# Mutating an antibody Fv against RimM

The target is the 16S rRNA processing protein RimM: MAIFDDLRALYDNGWDASFDYKGQVCGIFPNSVYDIVVVLGDNKFKVSSFDELISLQIKGKTLLEIMSEVEVQYG

The starting Fv, with heavy (H:) and light (L:) chains each numbered sequentially, is: VH: QVQLVQSGAEVKKPGSSVKVSCKASGGSFSSAVFHWVRQAPGQGLEWIGRIIVIFGRTNYNQKFKGRATITADKSTSTAYMELSSLRSEDTAVYYCARTSDSDYYYLAYWGQGTLVTVSS VL: QIQLTQSPSSLSASVGDRVTITCSASSSYSILYWYQQKPGKAPKAWIYYTNKLESGVPSRFSGSGSGTDYTLTISSLQPEDFATYYCQQGSYGTLTFGGGTKVEIK

The predicted pose of the binder on its target:
Amino acid sequence: MAIFDDLRALYDNGWDASFDYKGQVCGIFPNSVYDIVVVLGDNKFKVSSFDELISLQIKGKTLLEIMSEVEVQYG
Amino acid sequence: QVQLVQSGAEVKKPGSSVKVSCKASGGSFSSAVFHWVRQAPGQGLEWIGRIIVIFGRTNYNQKFKGRATITADKSTSTAYMELSSLRSEDTAVYYCARTSDSDYYYLAYWGQGTLVTVSS
Amino acid sequence: QIQLTQSPSSLSASVGDRVTITCSASSSYSILYWYQQKPGKAPKAWIYYTNKLESGVPSRFSGSGSGTDYTLTISSLQPEDFATYYCQQGSYGTLTFGGGTKVEIK
């Protein structure tokens, strides 16, 4: 729930997030409310809504689950 | 402990380019976010752009799109800003700034500034 | 593309006066930053997250606001507070400064 609220704030304010997950550098970079870039190591994803952002999965885990396992820098 | 030391003042002719350097010490360079800000004589602060070093991600003020290029060199811990097609209104002090580790929009550390003068 | 309008553009006040500087955003925003700049020097980070003082900033400074309207207040102006103050916001990869407010001591 705290991560969900943090992602909502990021989305609504156009802020960035970064974190390390299993040795991979990851980031979330809103360009607009319809264009959010997610970087997971060497992979880039483009999502077009908050619902797509929270539904994004990597190897069977959602972004929320992954972010709950790591220390996330928001800004 | 974070320190940003910029290259020296430059005098340029209209139509040329300038590349300003910003050598960083203290903190981790690879996790840094650098912003470039200029200030014309007697004027306010104007944001040029930023680089998020670890991602190689840049963003620019649309006013400078096509003329400004921001880069970083991890091997020398140095950020750069290049401005092309210079004109007299580009005369300004150019600052580099590094964000805090916890916020990519808070300009916690500033370089000393580099005066760029564009005159014929 | 949030625009920030600072007012006044300059002011002159006596030591001990209460000074208030405003920063108005063109659309709603929740976090603002403030910087102090003295003549011939680089700006200094001063207030972050709208109302939190940077290390070394005297307690006579405060920040407040939400939505579109933000203020920086100096409760009792001192001679060393002569400077120009800039508000700033960032979102969607971009950053905007207000036009600045120059504070002069009588």

All structures and binding outcomes here are computational predictions, and none has been measured.

## Step 1

We mutate F to K at position H:55 and Y to P at L:92. H:F55 rests against target V25, C26, G27, F29 and V39, while L:Y92 contacts N13, G14 and P30–S32 and hydrogen-bonds to the Y11 and G14 backbones.

According to the structural model, the pair sharply decreases binding, so the starting design remains the current lead. No reliable pose emerges. Lysine probably suits the hydrophobic patch poorly, and proline lacks both an aromatic ring and a backbone NH.

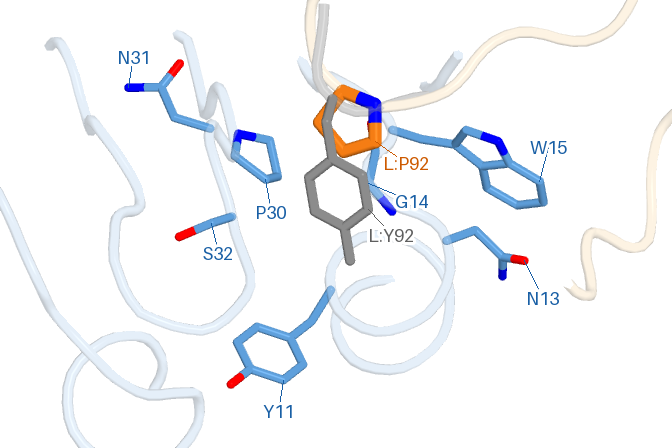
Y (gray) to P (orange) at L:92, overlaid on the earlier pose, with target residues including Y11, G14 and P30 in blue. These views use one predicted model apiece and draw its polar contacts as dashes; the description keeps to bonds found in a majority of the models.

## Step 2

Next come R to I at position H:57 and I to Y at L:31. H:R57 touches target F29 and hydrogen-bonds to N31; L:I31 touches W15.

With these mutations, the binder is predicted to grip better and becomes the current lead. H:I57 still meets F29, and H:N59 now bonds to target N31. L:Y31 makes no stable contact, H:Y105 leaves W15, and L:S30 loses its bond to N13. Isoleucine may suit the nonpolar surface around F29, though neither mutation is tested alone.

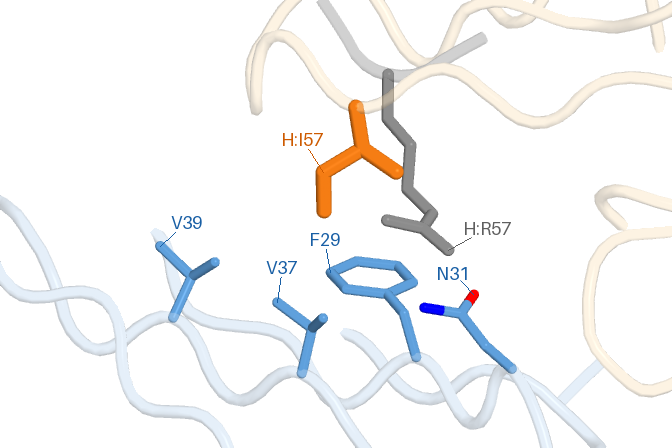
R to I at H:57, with target F29, N31, V37 and V39.

## Step 3

We try I to V at position H:57, Y to R at L:29 and Y to H at L:92. H:I57 touches target F29, L:Y29 engages N13 and W15, and L:Y92 now also reaches D12 and V33.

Carrying these, the binder forms a much weaker predicted interaction than the current lead. H:V57 keeps F29, but L:R29 disengages, and L:H92 loses the Y11 and D12 bonds and the N13 and V33 packing. Both tyrosines are plausibly missed.

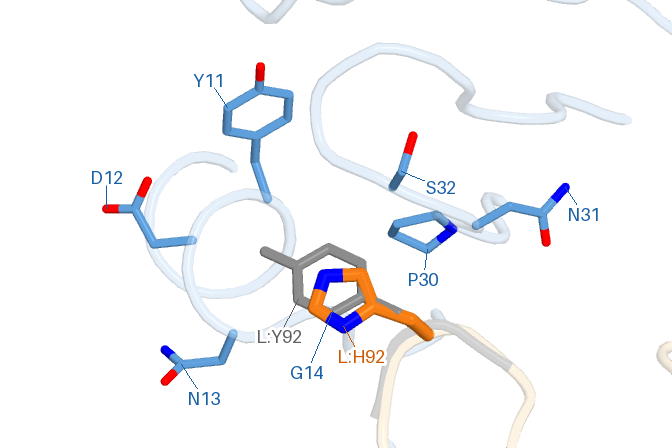
Y to H at L:92, with target Y11–G14 and P30–S32.

## Step 4

We mutate N to R at position H:59, which bonds to target N31, and D to Q at H:101, which has no regular partner.

My read of the prediction is a large loss in affinity. The variant cannot be placed with confidence; arginine may be too long to replace asparagine's short polar link.

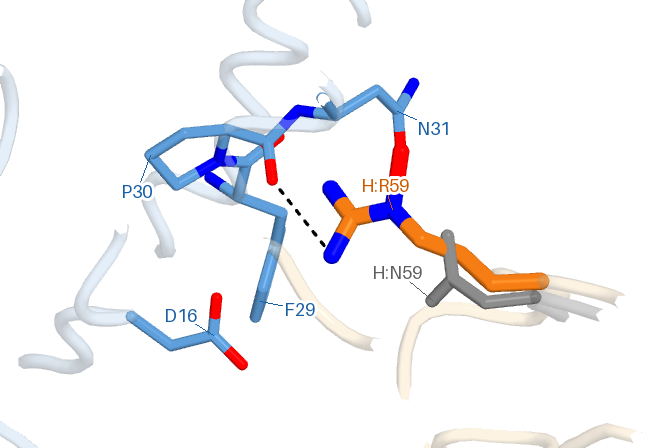
N to R at H:59, with target D16 and F29–N31.

## Step 5

This step combines R to N at position H:50, S to I at L:30 and Y to E at L:92. H:R50 forms a salt bridge with target D16, L:S30 grazes W15, and L:Y92 spans Y11–G14 and P30–V33.

The variant is expected to bind far worse, and its pose is uncertain. Removing a positive charge and adding a negative one probably disfavors the surface around acidic D16.

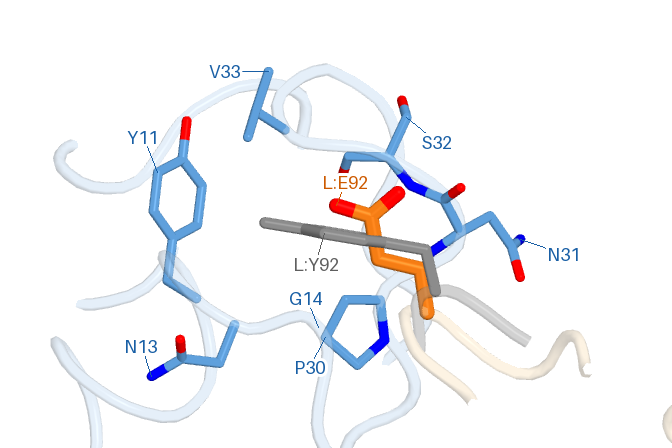
Y to E at L:92, overlaid on the earlier pose, with target Y11, N13, G14 and P30–V33.

## Step 6

We mutate A to Y at position H:32, G to D at H:56 and Y to F at H:105. Of these, only H:Y105 consistently touches the target, at G75.

Here the mutations raise modelled binding, and all carry forward. H:F105 meets D16 as well as G75, H:Y32 and H:D56 find no lasting partner, and H:F55 loses G27. Dropping the hydroxyl may let the ring sit better, but its contribution is not isolated.

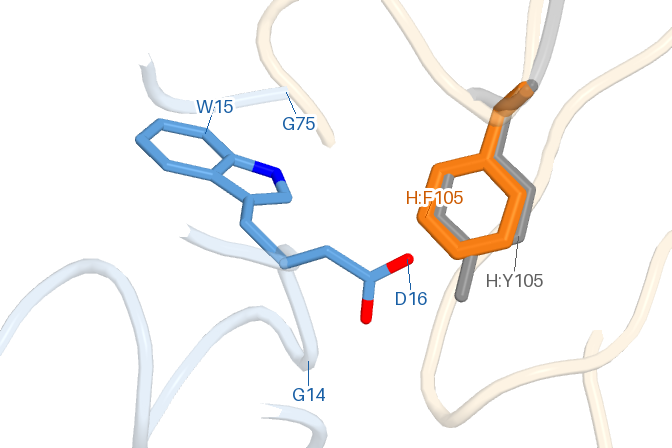
Y to F at H:105, with target G14–D16 and G75.

## Step 7

Next are R to S at position H:50, S to G at L:28 and G to L at L:93. H:R50 pairs with target D16, L:S28 brushes N13, and L:G93 skims G14 and P30.

According to the model, binding decreases greatly, with no dependable pose. Serine cannot make the salt bridge, and leucine may crowd the space glycine occupies.

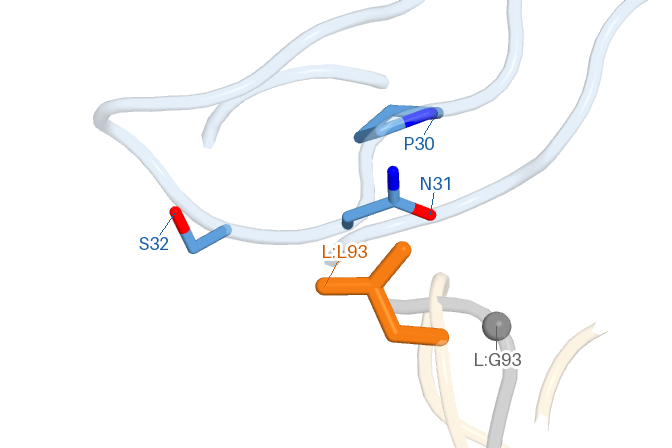
G to L at L:93, overlaid on the earlier pose, with target P30–S32.

## Step 8

We try I to T at position H:57, which lies against target F29, and D to E at H:101, which lacks a stable contact.

With this pair, the binder's predicted grip is worse. H:T57 leaves F29 and only grazes K44, while H:E101 stays unengaged. Although H:F55 regains G27, the smaller, more polar threonine probably gives up useful hydrophobic packing.

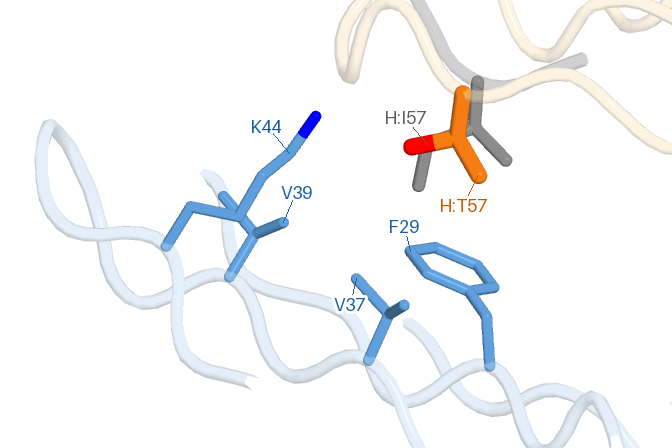
I to T at H:57, with target F29, V37, V39 and K44.

## Step 9

We mutate I to L at position H:57, beside target F29, and Y to P at L:92, between Y11–G14 and P30–V33.

Carrying both, the binder forms a far weaker computed interaction and has no clear pose. Leucine is a conservative change, so suspicion falls on proline, which removes the aromatic ring and constrains the backbone.

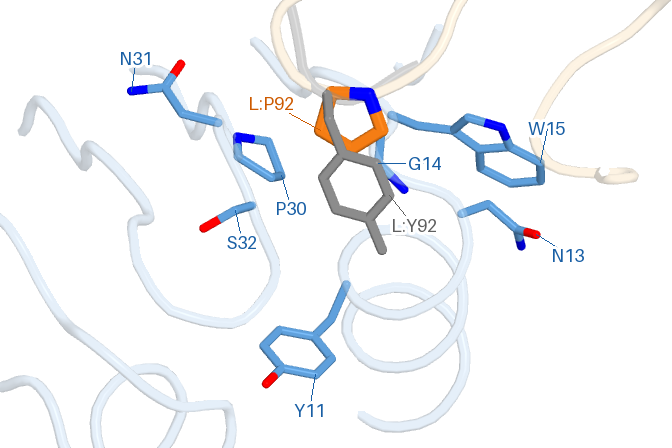
Y to P at L:92, overlaid on the earlier pose, with target Y11, N13–W15 and P30–S32.

## Step 10

Now we test I to L at position H:54, which touches target V25, and S to E at H:102, which brushes Q73–G75.

I read the prediction as a loss in affinity. H:L54 keeps V25, and H:E102 still brushes Q73 and Y74 but not G75. Such small contact changes do not explain the result.

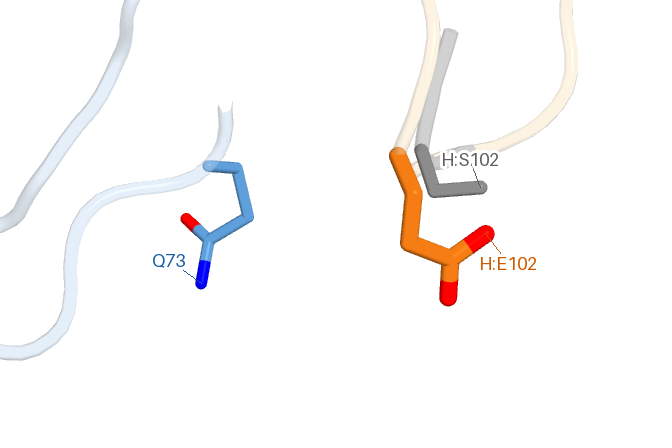
S to E at H:102, with target Q73.

## Step 11

We mutate F to Y at position H:55, D to S at H:101 and Y to W at H:104. H:F55 covers target V25, C26, F29 and V39, H:D101 is unengaged, and H:Y104 meets D16 and F29.

The variant binds far worse in the model. Yet the packing persists: H:Y55 adds a hydrogen bond to the C26 backbone, H:W104 adds S18, and H:S101 remains free. The contacts leave the loss unexplained, though burying a hydroxyl or fitting a larger ring could be costly.

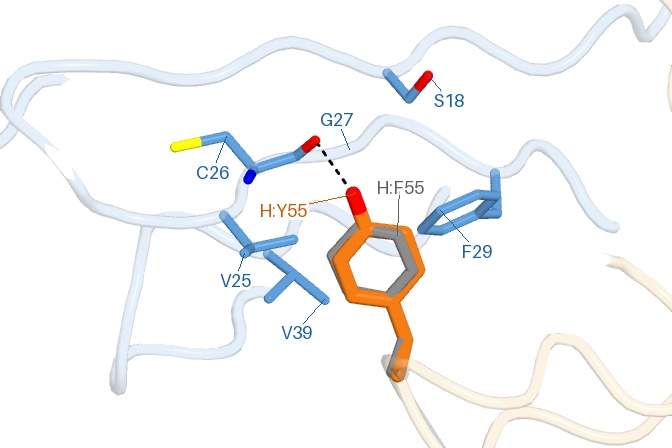
F to Y at H:55, with target S18, V25–G27, F29 and V39.

## Step 12

This step combines F to R at position H:55, F to I at H:105 and Y to F at L:92. The old rings contact, respectively, the target's hydrophobic patch around V25, the D16 and G75 pair, and Y11–G14 with P30–V33.

Here the mutations steeply lower predicted binding, leaving the pose unresolved. A charge on the hydrophobic patch is a likely cause, perhaps compounded by the lost ring at H:105 and hydroxyl at L:92.

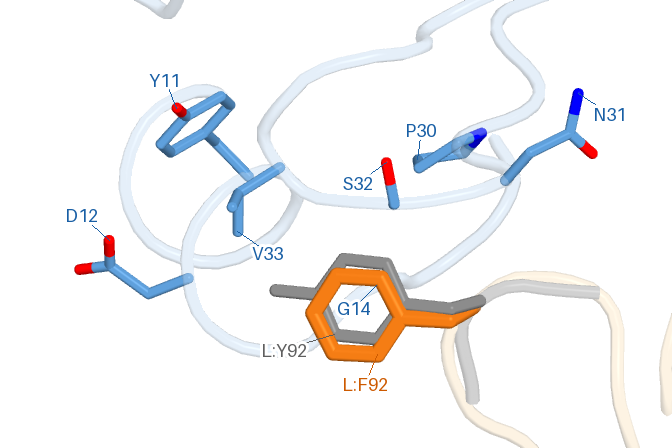
Y to F at L:92, with target Y11, D12, G14 and P30–V33.

## Step 13

We try Y to S at position H:32, I to R at H:57 and Y to F at L:92. H:Y32 has no regular partner, H:I57 touches target F29, and L:Y92's side chain bonds to the Y11 and D12 backbones.

According to the model, binding decreases. H:S32 stays unengaged, H:R57 keeps F29 and takes over the target N31 bond from H:N59, and H:F55 regains G27. L:F92 retains its packing and G14 bond but loses Y11 and D12, suggesting that the hydroxyl matters, though restoring arginine may also cost something.

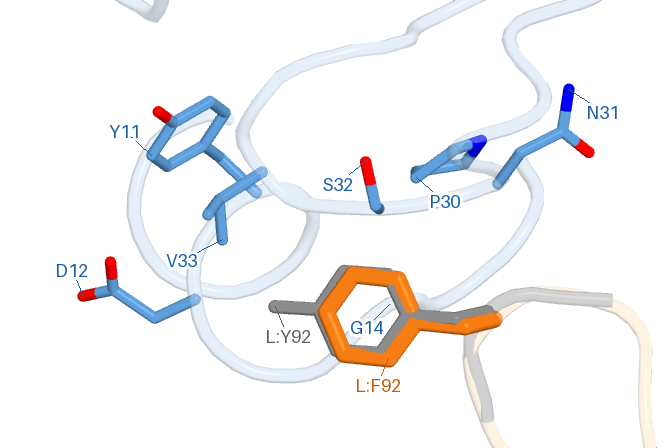
Y to F at L:92, shown with target Y11, D12, G14 and P30–V33.

## Step 14

We mutate N to R at position H:59, the partner of target N31, and G to R at L:93, which skims G14 and P30.

With these arginines, the binder is expected to grip far worse, and no convincing pose appears. Long, charged side chains probably do not fit so close to target P30 and N31.

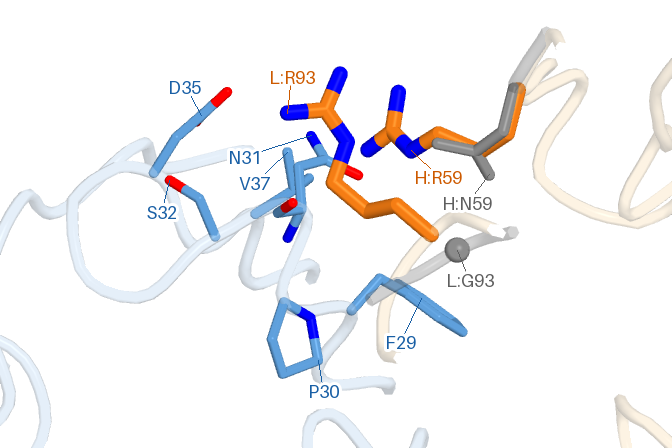
G to R at L:93 and N to R at H:59, overlaid on the earlier pose, with target F29–S32, D35 and V37.

## Step 15

Next come R to S at position H:50, D to Q at H:103 and Y to K at L:92. H:R50 pairs with target D16, H:D103 grazes G75, and L:Y92 links Y11–G14 to P30–V33.

Carrying these, the binder forms a much weaker modelled interaction, with uncertain placement. Losing the salt bridge and the tyrosine together is the likely reason.

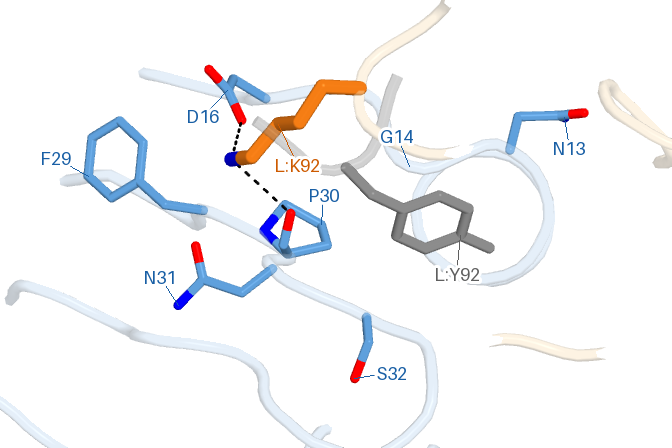
Y to K at L:92, with target N13, G14, D16 and F29–S32.

## Step 16

We mutate S to N at position H:31, V to A at H:33 and T to S at H:99. None of the old residues consistently touches the target.

My read of the prediction is a gain in affinity, making this the current lead. The new residues make no stable contact either, but H:F55 gains S18 and G27, and H:D56 forms a backbone hydrogen bond with K44. The effect looks indirect: smaller side chains may let CDR-H2 settle closer.

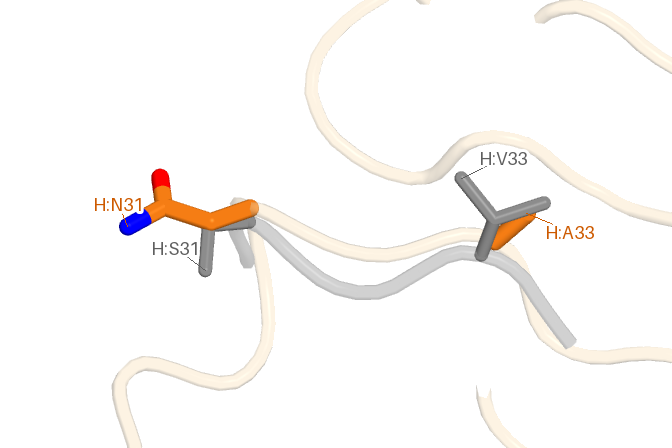
S to N at H:31 and V to A at H:33, with no target residue near enough to draw.

## Step 17

We try N to Q at position H:59, Y to L at L:92 and G to M at L:93. H:N59 bonds to target N31, L:Y92 spans Y11–G14 and P30–V33, and L:G93 brushes G14 and P30.

The variant is predicted to bind far worse and has no trustworthy pose. Leucine lacks tyrosine's ring and hydroxyl, and the other mutations may add unwelcome bulk.

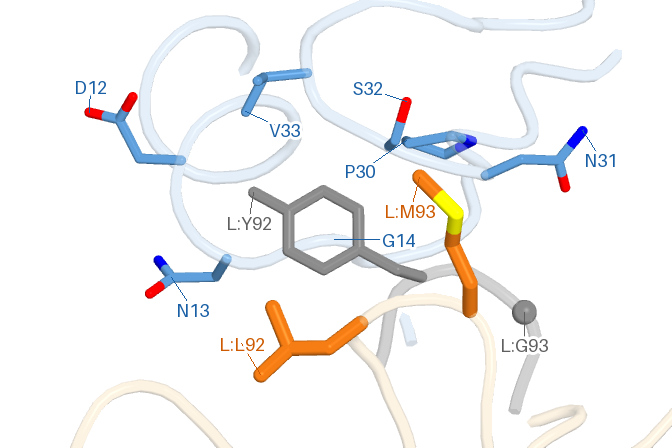
Y to L at L:92 and G to M at L:93, overlaid on the earlier pose, with target D12–G14 and P30–V33.

## What the predictions favor

The best design carries the mutations of steps 2, 6 and 16 and is predicted to bind far better than the start: VH: QVQLVQSGAEVKKPGSSVKVSCKASGGSFSNYAFHWVRQAPGQGLEWIGRIIVIFDITNYNQKFKGRATITADKSTSTAYMELSSLRSEDTAVYYCARSSDSDYFYLAYWGQGTLVTVSS VL: QIQLTQSPSSLSASVGDRVTITCSASSSYSYLYWYQQKPGKAPKAWIYYTNKLESGVPSRFSGSGSGTDYTLTISSLQPEDFATYYCQQGSYGTLTFGGGTKVEIK

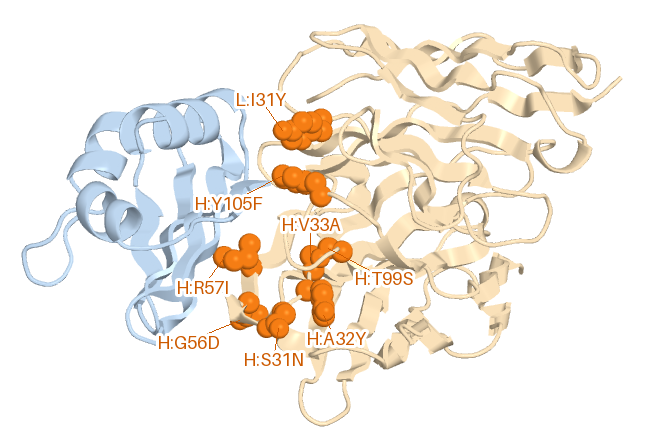
The final complex, with the target pale blue, the binder pale orange and side chains that differ from the start as orange spheres.

The predictions favor a hydrophobic CDR-H2 over the target's strands, with H:I52, H:I54, H:F55 and H:I57 covering V25, F29, V37 and V39. They favor H:R50 opposite target D16, flanked by aromatic H:Y104 and H:F105, and a short amide at H:59 for target N31. At L:92 they favor tyrosine, whose ring lies against N13, G14 and P30–V33 while its hydroxyl reaches the Y11 and D12 backbones. L:Y29 adds contact with N13 and W15, and modest changes outside the contact surface can also help.

Because every mutation comes in company, the cautions are inferences. The predictions argue against replacing H:R50 or L:Y92, putting charge or a hydroxyl at H:55 or H:57, and enlarging H:N59 or L:G93.